# Shaping a nanobody interface for UPF0758 protein SPO0054-like

Target, UPF0758 protein SPO0054-like: MNDGAIASIFCLKEIFDRILKAIGQSRKESLRVIYLDRSGHLIYEYIQDCGTIDRVPLYVREIIKQGLLIDASSIAISHNHPSGDTEPSKEDEDNTLTLAATCENVGMKLIDHIIVTQKSHFSFYDSGLL

Starting nanobody: QVKLQQSGGGLVQPGGSLRLSCAASESISYFNLMGWYRQAPGNQRELVATILDDGITAYADSVKGRFTISRDNAKNTVYLQMNNLEPGDTAVYYCNLLLDIGINGPKNYWGQGTQVTVSS

Predicted starting complex, target first:
């Protein structure tokens, strides 16, 4: 029995549930980046809360640098849409594609991008966009 | 269309060294990564090493400490120095460029492939 794999599955779901509660009702965009090791354990969480900006820029280069620095195996990202609309913007789609491709090219994996709102969420992975 | 021209490779004895080069046909000012993948017969293509446009590197575990990736942005060229080669390093090595010009997502470009053979 691999306790690490079981713990990481439960931990990631718990982390996303906490993120939904924390930023789903925020009137400003906030970004969370979750870094996992090879066993799927959380090793670092980056949090960016934007003050007056309606949209948080996705800093692919900085996300990748941090992942390489801490020897992360995979990442997951989440941000909220204050509008309440879970549909990804074109910019969300483009940045997610770039992040996913860059992860692959450095030996990491983007496992999901979750957009959260007050009442719902959108998963790039579940929607077939990853 | 960006083209990648590889050079280097060949036959070498175990413990030997080789240097691969790959030049892009155009100057690259957008976000990009250059790197090396390899594929042995019957295997999936695997990442060997990559280098971001600002010099940050990543290596497969199997080559850490033996291979060194570097790039010369003025020449649009990436290099792979391969030391202490082992028979398990035998493969076709492909240069890769991941390029994002901000339109229609990122695109991968590939070199023609270069055979590296490590045998006694």
């Amino acid at each position: 029995m691999n306790d690490g794999a079981i713990a990481s599955i439960f931990c990631l779901k718990e982390i996303f549930d906490r993120i939904l509660k924390a930023i789903g009702q925020s009137r400003k965009e906030s970004l969370r980046v979750i870094y996992l090791d090879r066993s799927g354990h959380l090793i670092y969480e980056y949090i960016q809360d934007c003050g007056t900006i309606d949209r948080v820029p996705l800093y692919v280069r900085e996300i990748i640098k941090q992942g390489l620095l801490i020897d992360a195996s995979s990442i997951a990202i989440s941000h909220n849409h204050p509008s309440g609309d879970t549909e990804p913007s074109k910019e969300d789609e483009d940045n997610t594609l770039t992040l996913a491709a860059t992860c692959e090219n450095v030996g990491m994996k983007l496992i999901d991008h979750i957009i959260v709102t007050q009442k719902s969420h959108f998963s790039f992975y579940d929607s077939g966009l990853l | 269309q960006v083209k990648l021209q590889q050079s280097g490779g060949g036959l070498v004895q175990p413990g030997g060294s080789l240097r691969l080069s790959c030049a892009a046909s155009e100057s690259i000012s957008y976000f990009n990564l250059m790197g090396w993948y390899r594929q042995a017969p019957g295997n999936q293509r695997e990442l060997v090493a990559t280098i971001l446009d600002d010099g940050i590197t990543a290596y497969a575990d199997s080559v850490k400490g033996r291979f060194t990736i570097s790039r010369d942005n003025a020449k649009n060229t990436v290099y792979l120095q391969m030391n202490n080669l082992e028979p398990g390093d035998t493969a076709v090595y492909y240069c890769n460029l991941l390029l994002d010009i901000g339109i229609n997502g990122p695109k991968n470009y590939w070199g023609q492939g270069t055979q590296v053979t490590v045998s006694s």

All structures and outcomes were computed rather than measured, with each effect resting on a prediction model's score for the interface.

## CDR2 and CDR3 around target Asn105 and Val106

Step 1, A58R + N108K (numbered sequentially along the chain), was inferior by the score to the starting nanobody, which remained the working design. Binder Ala58 had rested against target Leu68 and Val106. Arginine kept Leu68, formed a salt bridge with target Asp71 and hydrogen-bonded to the target backbone at Ala72 and Val106. Binder Lys108 preserved a hydrogen bond to target Asn105. Losses elsewhere may have outweighed the gains, as binder Phe31 and Leu33 both left target Thr102.

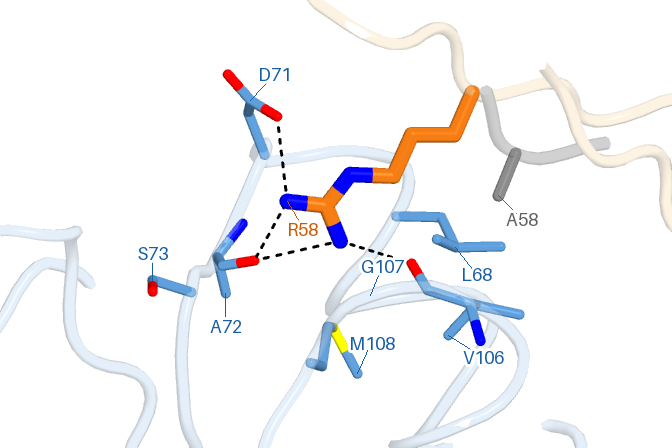
A58R, with the old side chain gray, the new one orange and target residues, including Leu68, Asp71, Ala72 and Val106, blue. Each close-up shows one of several predicted models, with close polar atoms joined by dashes; the text counts only contacts that most of the models share.

In step 2, L52G + P106Y made the modelled interaction much weaker. Binder Pro106 had lain against target Leu97, Thr98 and Ala101, while binder Leu52 only grazed target Ile64 and Val106. The variant could not be placed reliably. Tyrosine may have been too bulky, or glycine may have loosened CDR2.

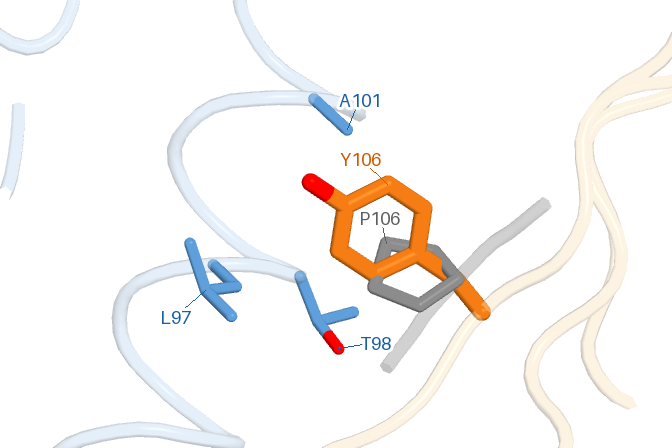
P106Y overlaid on the earlier pose, beside target Leu97, Thr98 and Ala101.

Step 3, L98V + D100E, was expected to reduce affinity greatly. Binder Leu98 had covered target Ala101, Thr102 and Asn105, and binder Asp100 had hydrogen-bonded to target Thr98. No dependable pose emerged. Both swaps kept their chemical class but changed length, suggesting that reach mattered along this helix.

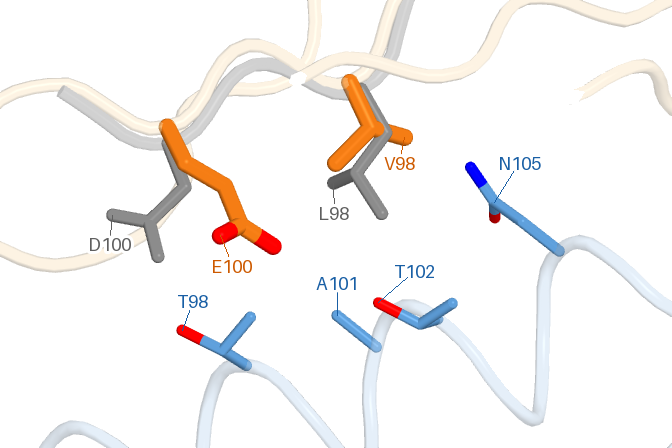
L98V + D100E superimposed on the earlier pose, with target Thr98, Ala101, Thr102 and Asn105.

L33I + L98H, in step 4, was far inferior by the score. Both binder leucines had touched target Thr102, and the positions of their replacements were uncertain. A polar histidine may have suited the methyl groups of target Ala101 and Thr102 poorly, although its effect was not isolated.

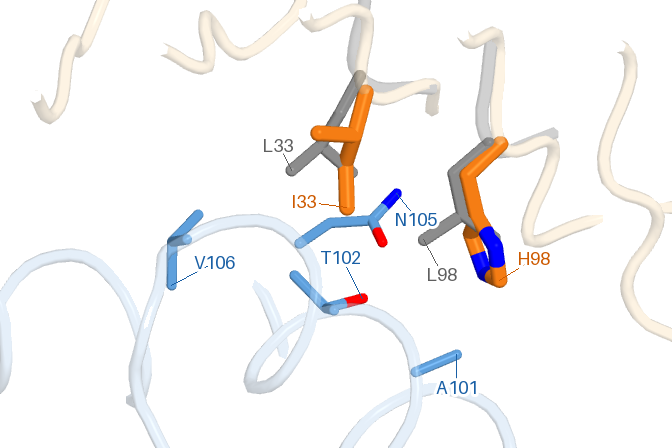
L33I + L98H set on the earlier pose, near target Ala101, Thr102, Asn105 and Val106.

With A58V + L98F in step 5, the modelled interaction got weaker. Binder Val58 still met target Leu68 and Val106, and binder Phe98 kept all of leucine's partners, so the direct contacts did not explain the decline. Their neighbours rearranged, however: binder Leu33 shifted from target Thr102 to Asn105, and binder Pro106 lost target Leu97.

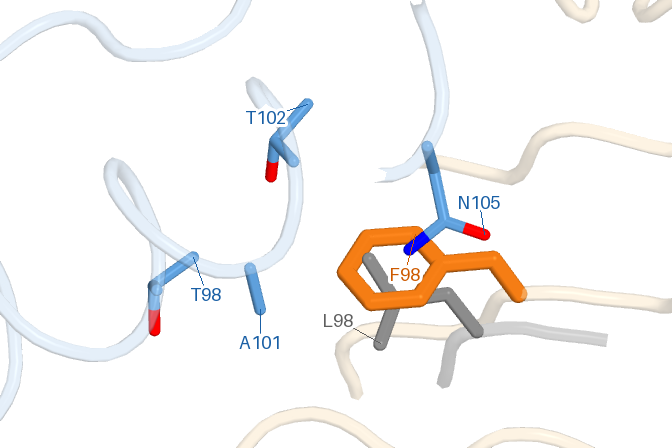
L98F against target Thr98, Ala101, Thr102 and Asn105.

## The helical faces around target Lys65 and Thr98

Step 6 combined I56T + A58R + P106V and was expected to hurt considerably. In the working design, binder Ile56 leaned on target Lys65, Ala58 on target Leu68 and Val106, and Pro106 on the helix bearing target Thr98. The new contacts could not be read with confidence, but disturbing both helical faces together may have been too much.

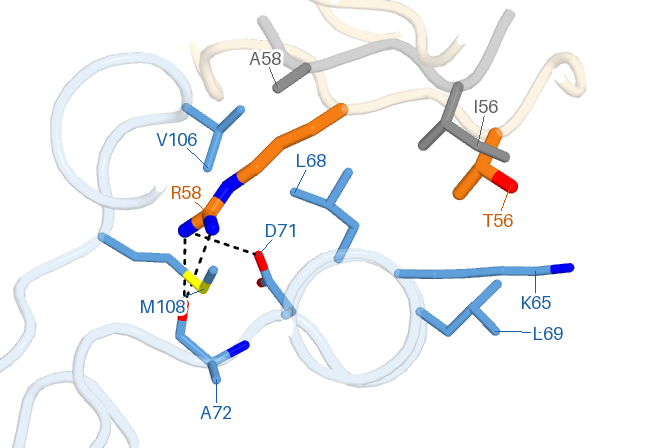
I56T + A58R among target Lys65, Leu68, Leu69, Asp71 and Val106.

Step 7, I56T + L98F + D100V, left the score about level, and the working design stayed unchanged. Binder Thr56 touched target Leu68 instead of Lys65, while binder Phe98 retained target Ala101, Thr102 and Asn105. Binder Val100 gave up the hydrogen bond to target Thr98 and only brushed the surface. That bond was apparently either dispensable or offset by the other swaps.

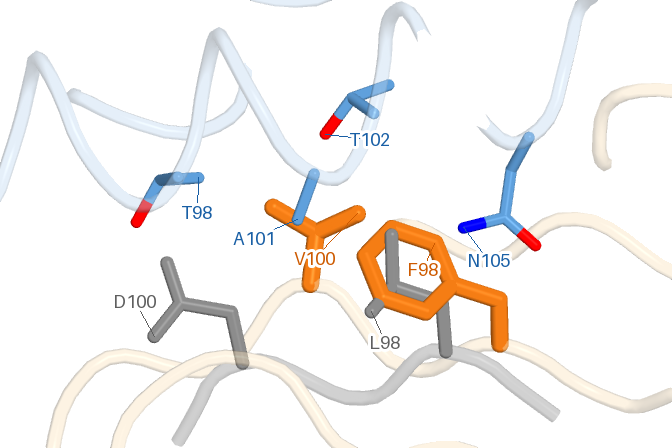
L98F + D100V alongside target Thr98, Ala101, Thr102 and Asn105.

For step 8, F31N + I56D + G105K, a large reduction in affinity was expected. Binder Phe31 had spanned both helices, touching target Val60, Arg61, Thr98 and Thr102, whereas binder Gly105 had no consistent partner. The variant found no trustworthy placement. Replacing the ring and binder Ile56 with small polar groups plausibly removed useful hydrophobic surface, and losing glycine may have altered CDR3.

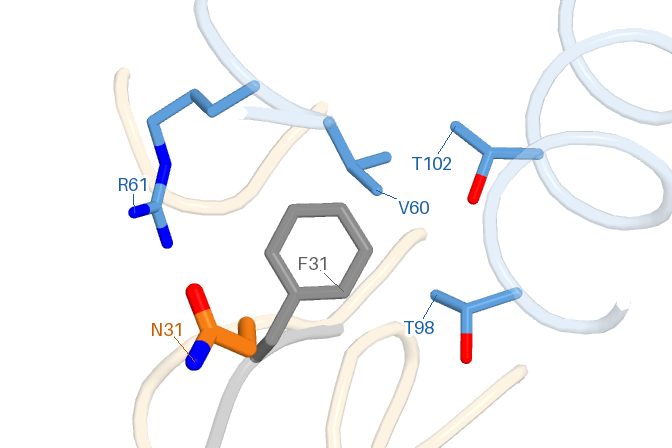
F31N mapped onto the earlier pose, with target Val60, Arg61, Thr98 and Thr102.

Step 9, L33I + D100V + P106V, was superior by the score and became the working design. Binder residue 33 moved from target Thr102 to target Val106. Binder Val100 exchanged aspartate's hydrogen bond to target Thr98 for nonpolar contact with target Val60, and the binder's Val106 kept target Thr98 and Ala101 while releasing Leu97. Binder Leu52 also settled against target Leu68, although some packing elsewhere was lost. Better matching of hydrophobic surfaces probably contributed, but no single swap could take the credit. Each had already appeared in a discarded combination, which showed how little a group's result says about its members.

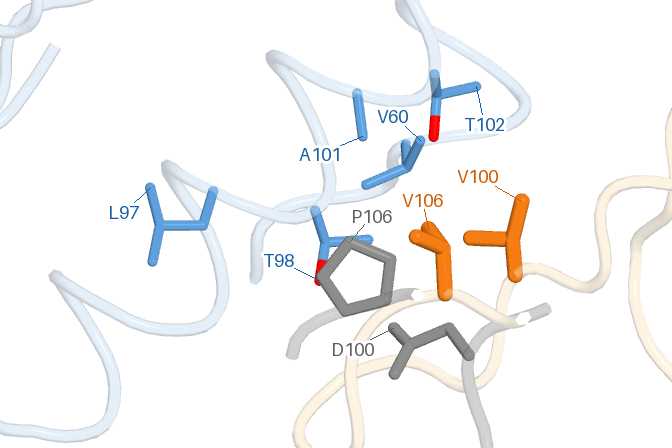
D100V + P106V near target Val60, Leu97, Thr98 and Ala101.

In step 10, F31W + I56W + V100S made the modelled interaction far weaker than that of the new working design. Binder Phe31 and Val100 had shared target Val60, and binder Ile56 had reached target Lys65 and Leu68. With no reliable pose, the cause remained a guess: the tryptophans may have crowded the helix while serine withdrew a nonpolar contact.

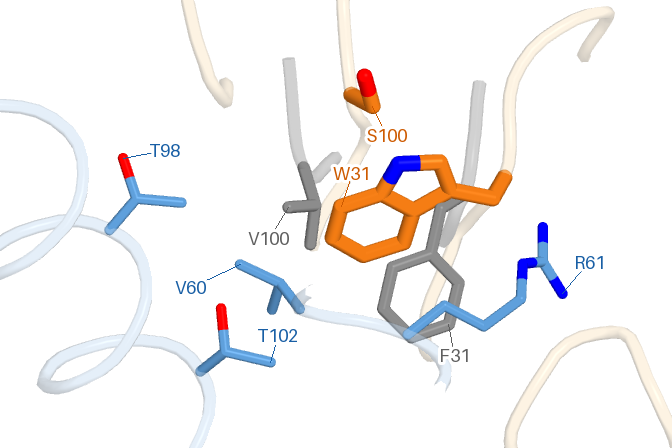
F31W + V100S placed on the earlier pose, beside target Val60, Arg61, Thr98 and Thr102.

## The CDR3 tip and the CDR2 aspartates

Step 11, I33L + G102E + I103L, was expected to make little difference and was not kept. Binder Leu33 returned to target Thr102. Binder Glu102 lost the backbone hydrogen bond that glycine had made to target Thr98, while binder Leu103 met target Glu91, where isoleucine had merely skimmed target Asp94 and Asn95. Small gains and losses may have cancelled.

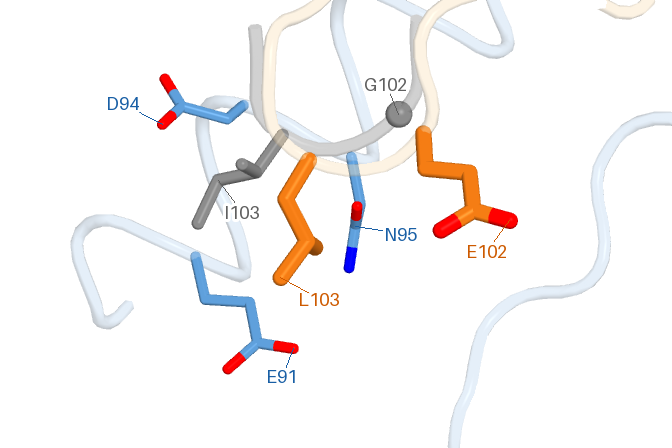
G102E + I103L with target Glu91, Asp94 and Asn95.

F31S + D54N + I103L, in step 12, was far inferior by the score. Serine removed the binder ring that had covered target Val60 and Arg61, and asparagine removed the charge that had paired binder Asp54 with target Lys65. The resulting pose was uncertain. Because I103L had been tolerated in step 11, the other swaps were the likelier causes.

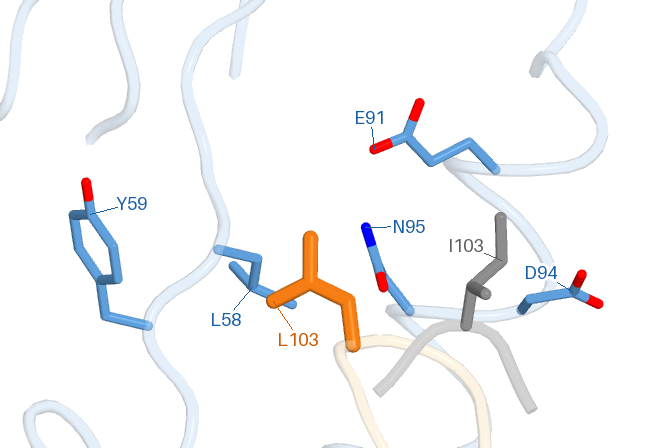
I103L overlaid on the earlier pose, among target Leu58, Tyr59, Glu91, Asp94 and Asn95.

Step 13, L52Y + D53S + D54T, was expected to hurt badly. Binder Asp53 and Asp54 had formed salt bridges with target Arg61 and Lys65, respectively, which neutral hydroxyl groups could not reproduce. No convincing complex was predicted. Lost charge pairing was a reasonable explanation, though tyrosine might also have crowded target Leu68.

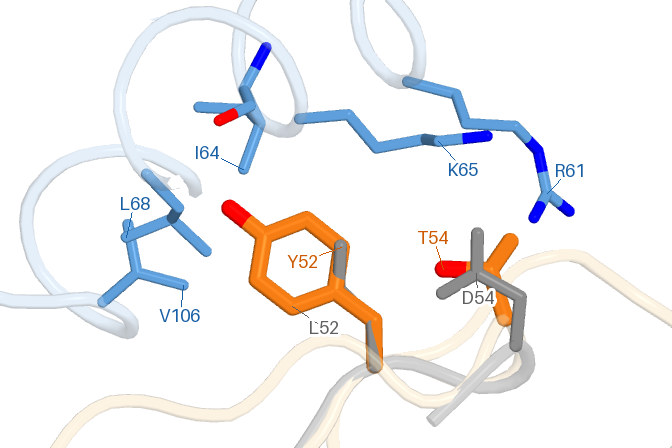
L52Y + D54T on the earlier pose, facing target Arg61, Ile64, Lys65 and Leu68.

## Binder position 98 and the CDR2 contacts

The modelled interaction got weaker in step 14.

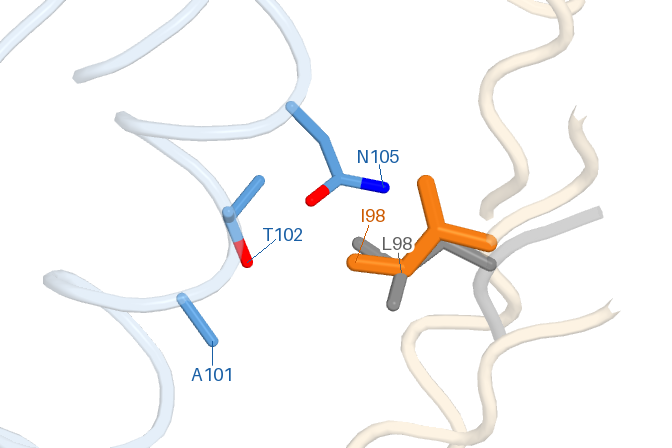

I need to state that step in full: D54E + L98I + G102N was the combination, and it was not kept. Binder Glu54 paired with both target Arg61 and Lys65, but binder Ile98 lost target Thr102, keeping only Asn105, and binder Asn102 lacked glycine's backbone hydrogen bond to target Thr98. The added salt bridge apparently did not compensate. Together with valine in step 3, this hinted that branching near the backbone suited position 98 poorly.

Step 15, I56T + L98F, was expected to enhance affinity and was carried forward. Binder Thr56 lay against target Leu68 and Leu69 rather than Lys65 and Leu68. Binder Phe98 kept target Thr102 and Asn105 and recovered Ala101, which leucine had lost in step 9, and binder Leu52 gained target Ile64. The broad ring plausibly covered the helix more fully, though neither swap was tested alone. The same pair had brought no net gain in step 7, suggesting that its value depended on binder Ile33, Val106 or both.

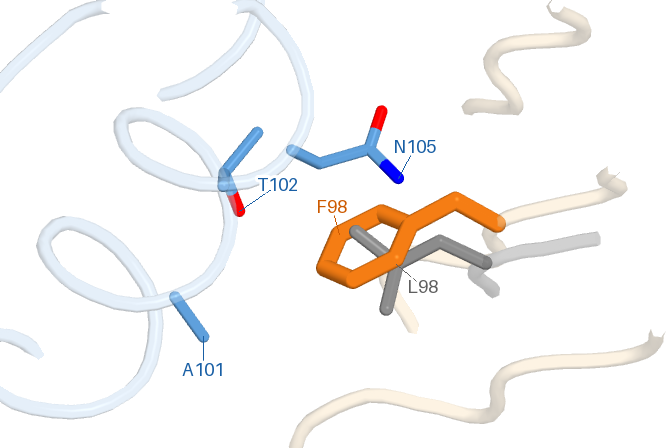
L98F beside target Ala101, Thr102 and Asn105.

## The whole interface

The best design carried L33I + I56T + L98F + D100V + P106V and was far superior to the start by the score.

Its sequence: QVKLQQSGGGLVQPGGSLRLSCAASESISYFNIMGWYRQAPGNQRELVATILDDGTTAYADSVKGRFTISRDNAKNTVYLQMNNLEPGDTAVYYCNLFLVIGINGVKNYWGQGTQVTVSS

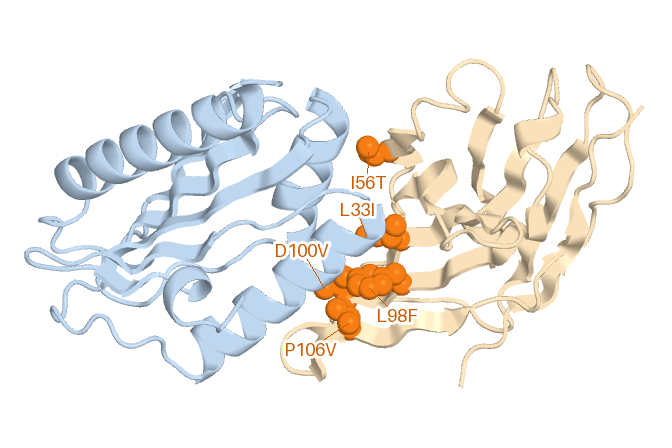
The final complex, with the target pale blue, the binder pale orange and side chains that differ from the start as orange spheres.

The predictions favored a binder that covered two target helices with mostly nonpolar side chains. On one, binder Phe31 met target Val60 and Arg61, while binder Leu52 and the compact Thr56 gathered around target Leu68. On the other, binder Phe98 covered target Ala101, Thr102 and Asn105, binder Ile33 and Leu47 met target Val106, and binder Val106 met target Thr98 and Ala101.

Polar partners framed this packing. Binder Asp53, Asp54 and Asp61 paired with target Arg61, Lys65 and Arg38, respectively, and binder Tyr37 and Asn96 hydrogen-bonded to target Asn105.

The predictions disfavored combinations that replaced binder Phe31, Leu52 or Ala58, neutralized the CDR2 aspartates, put valine, isoleucine or histidine at binder position 98, or placed large aromatics at binder positions 56 or 106. Since every swap came with others, these preferences described combinations more securely than single residues.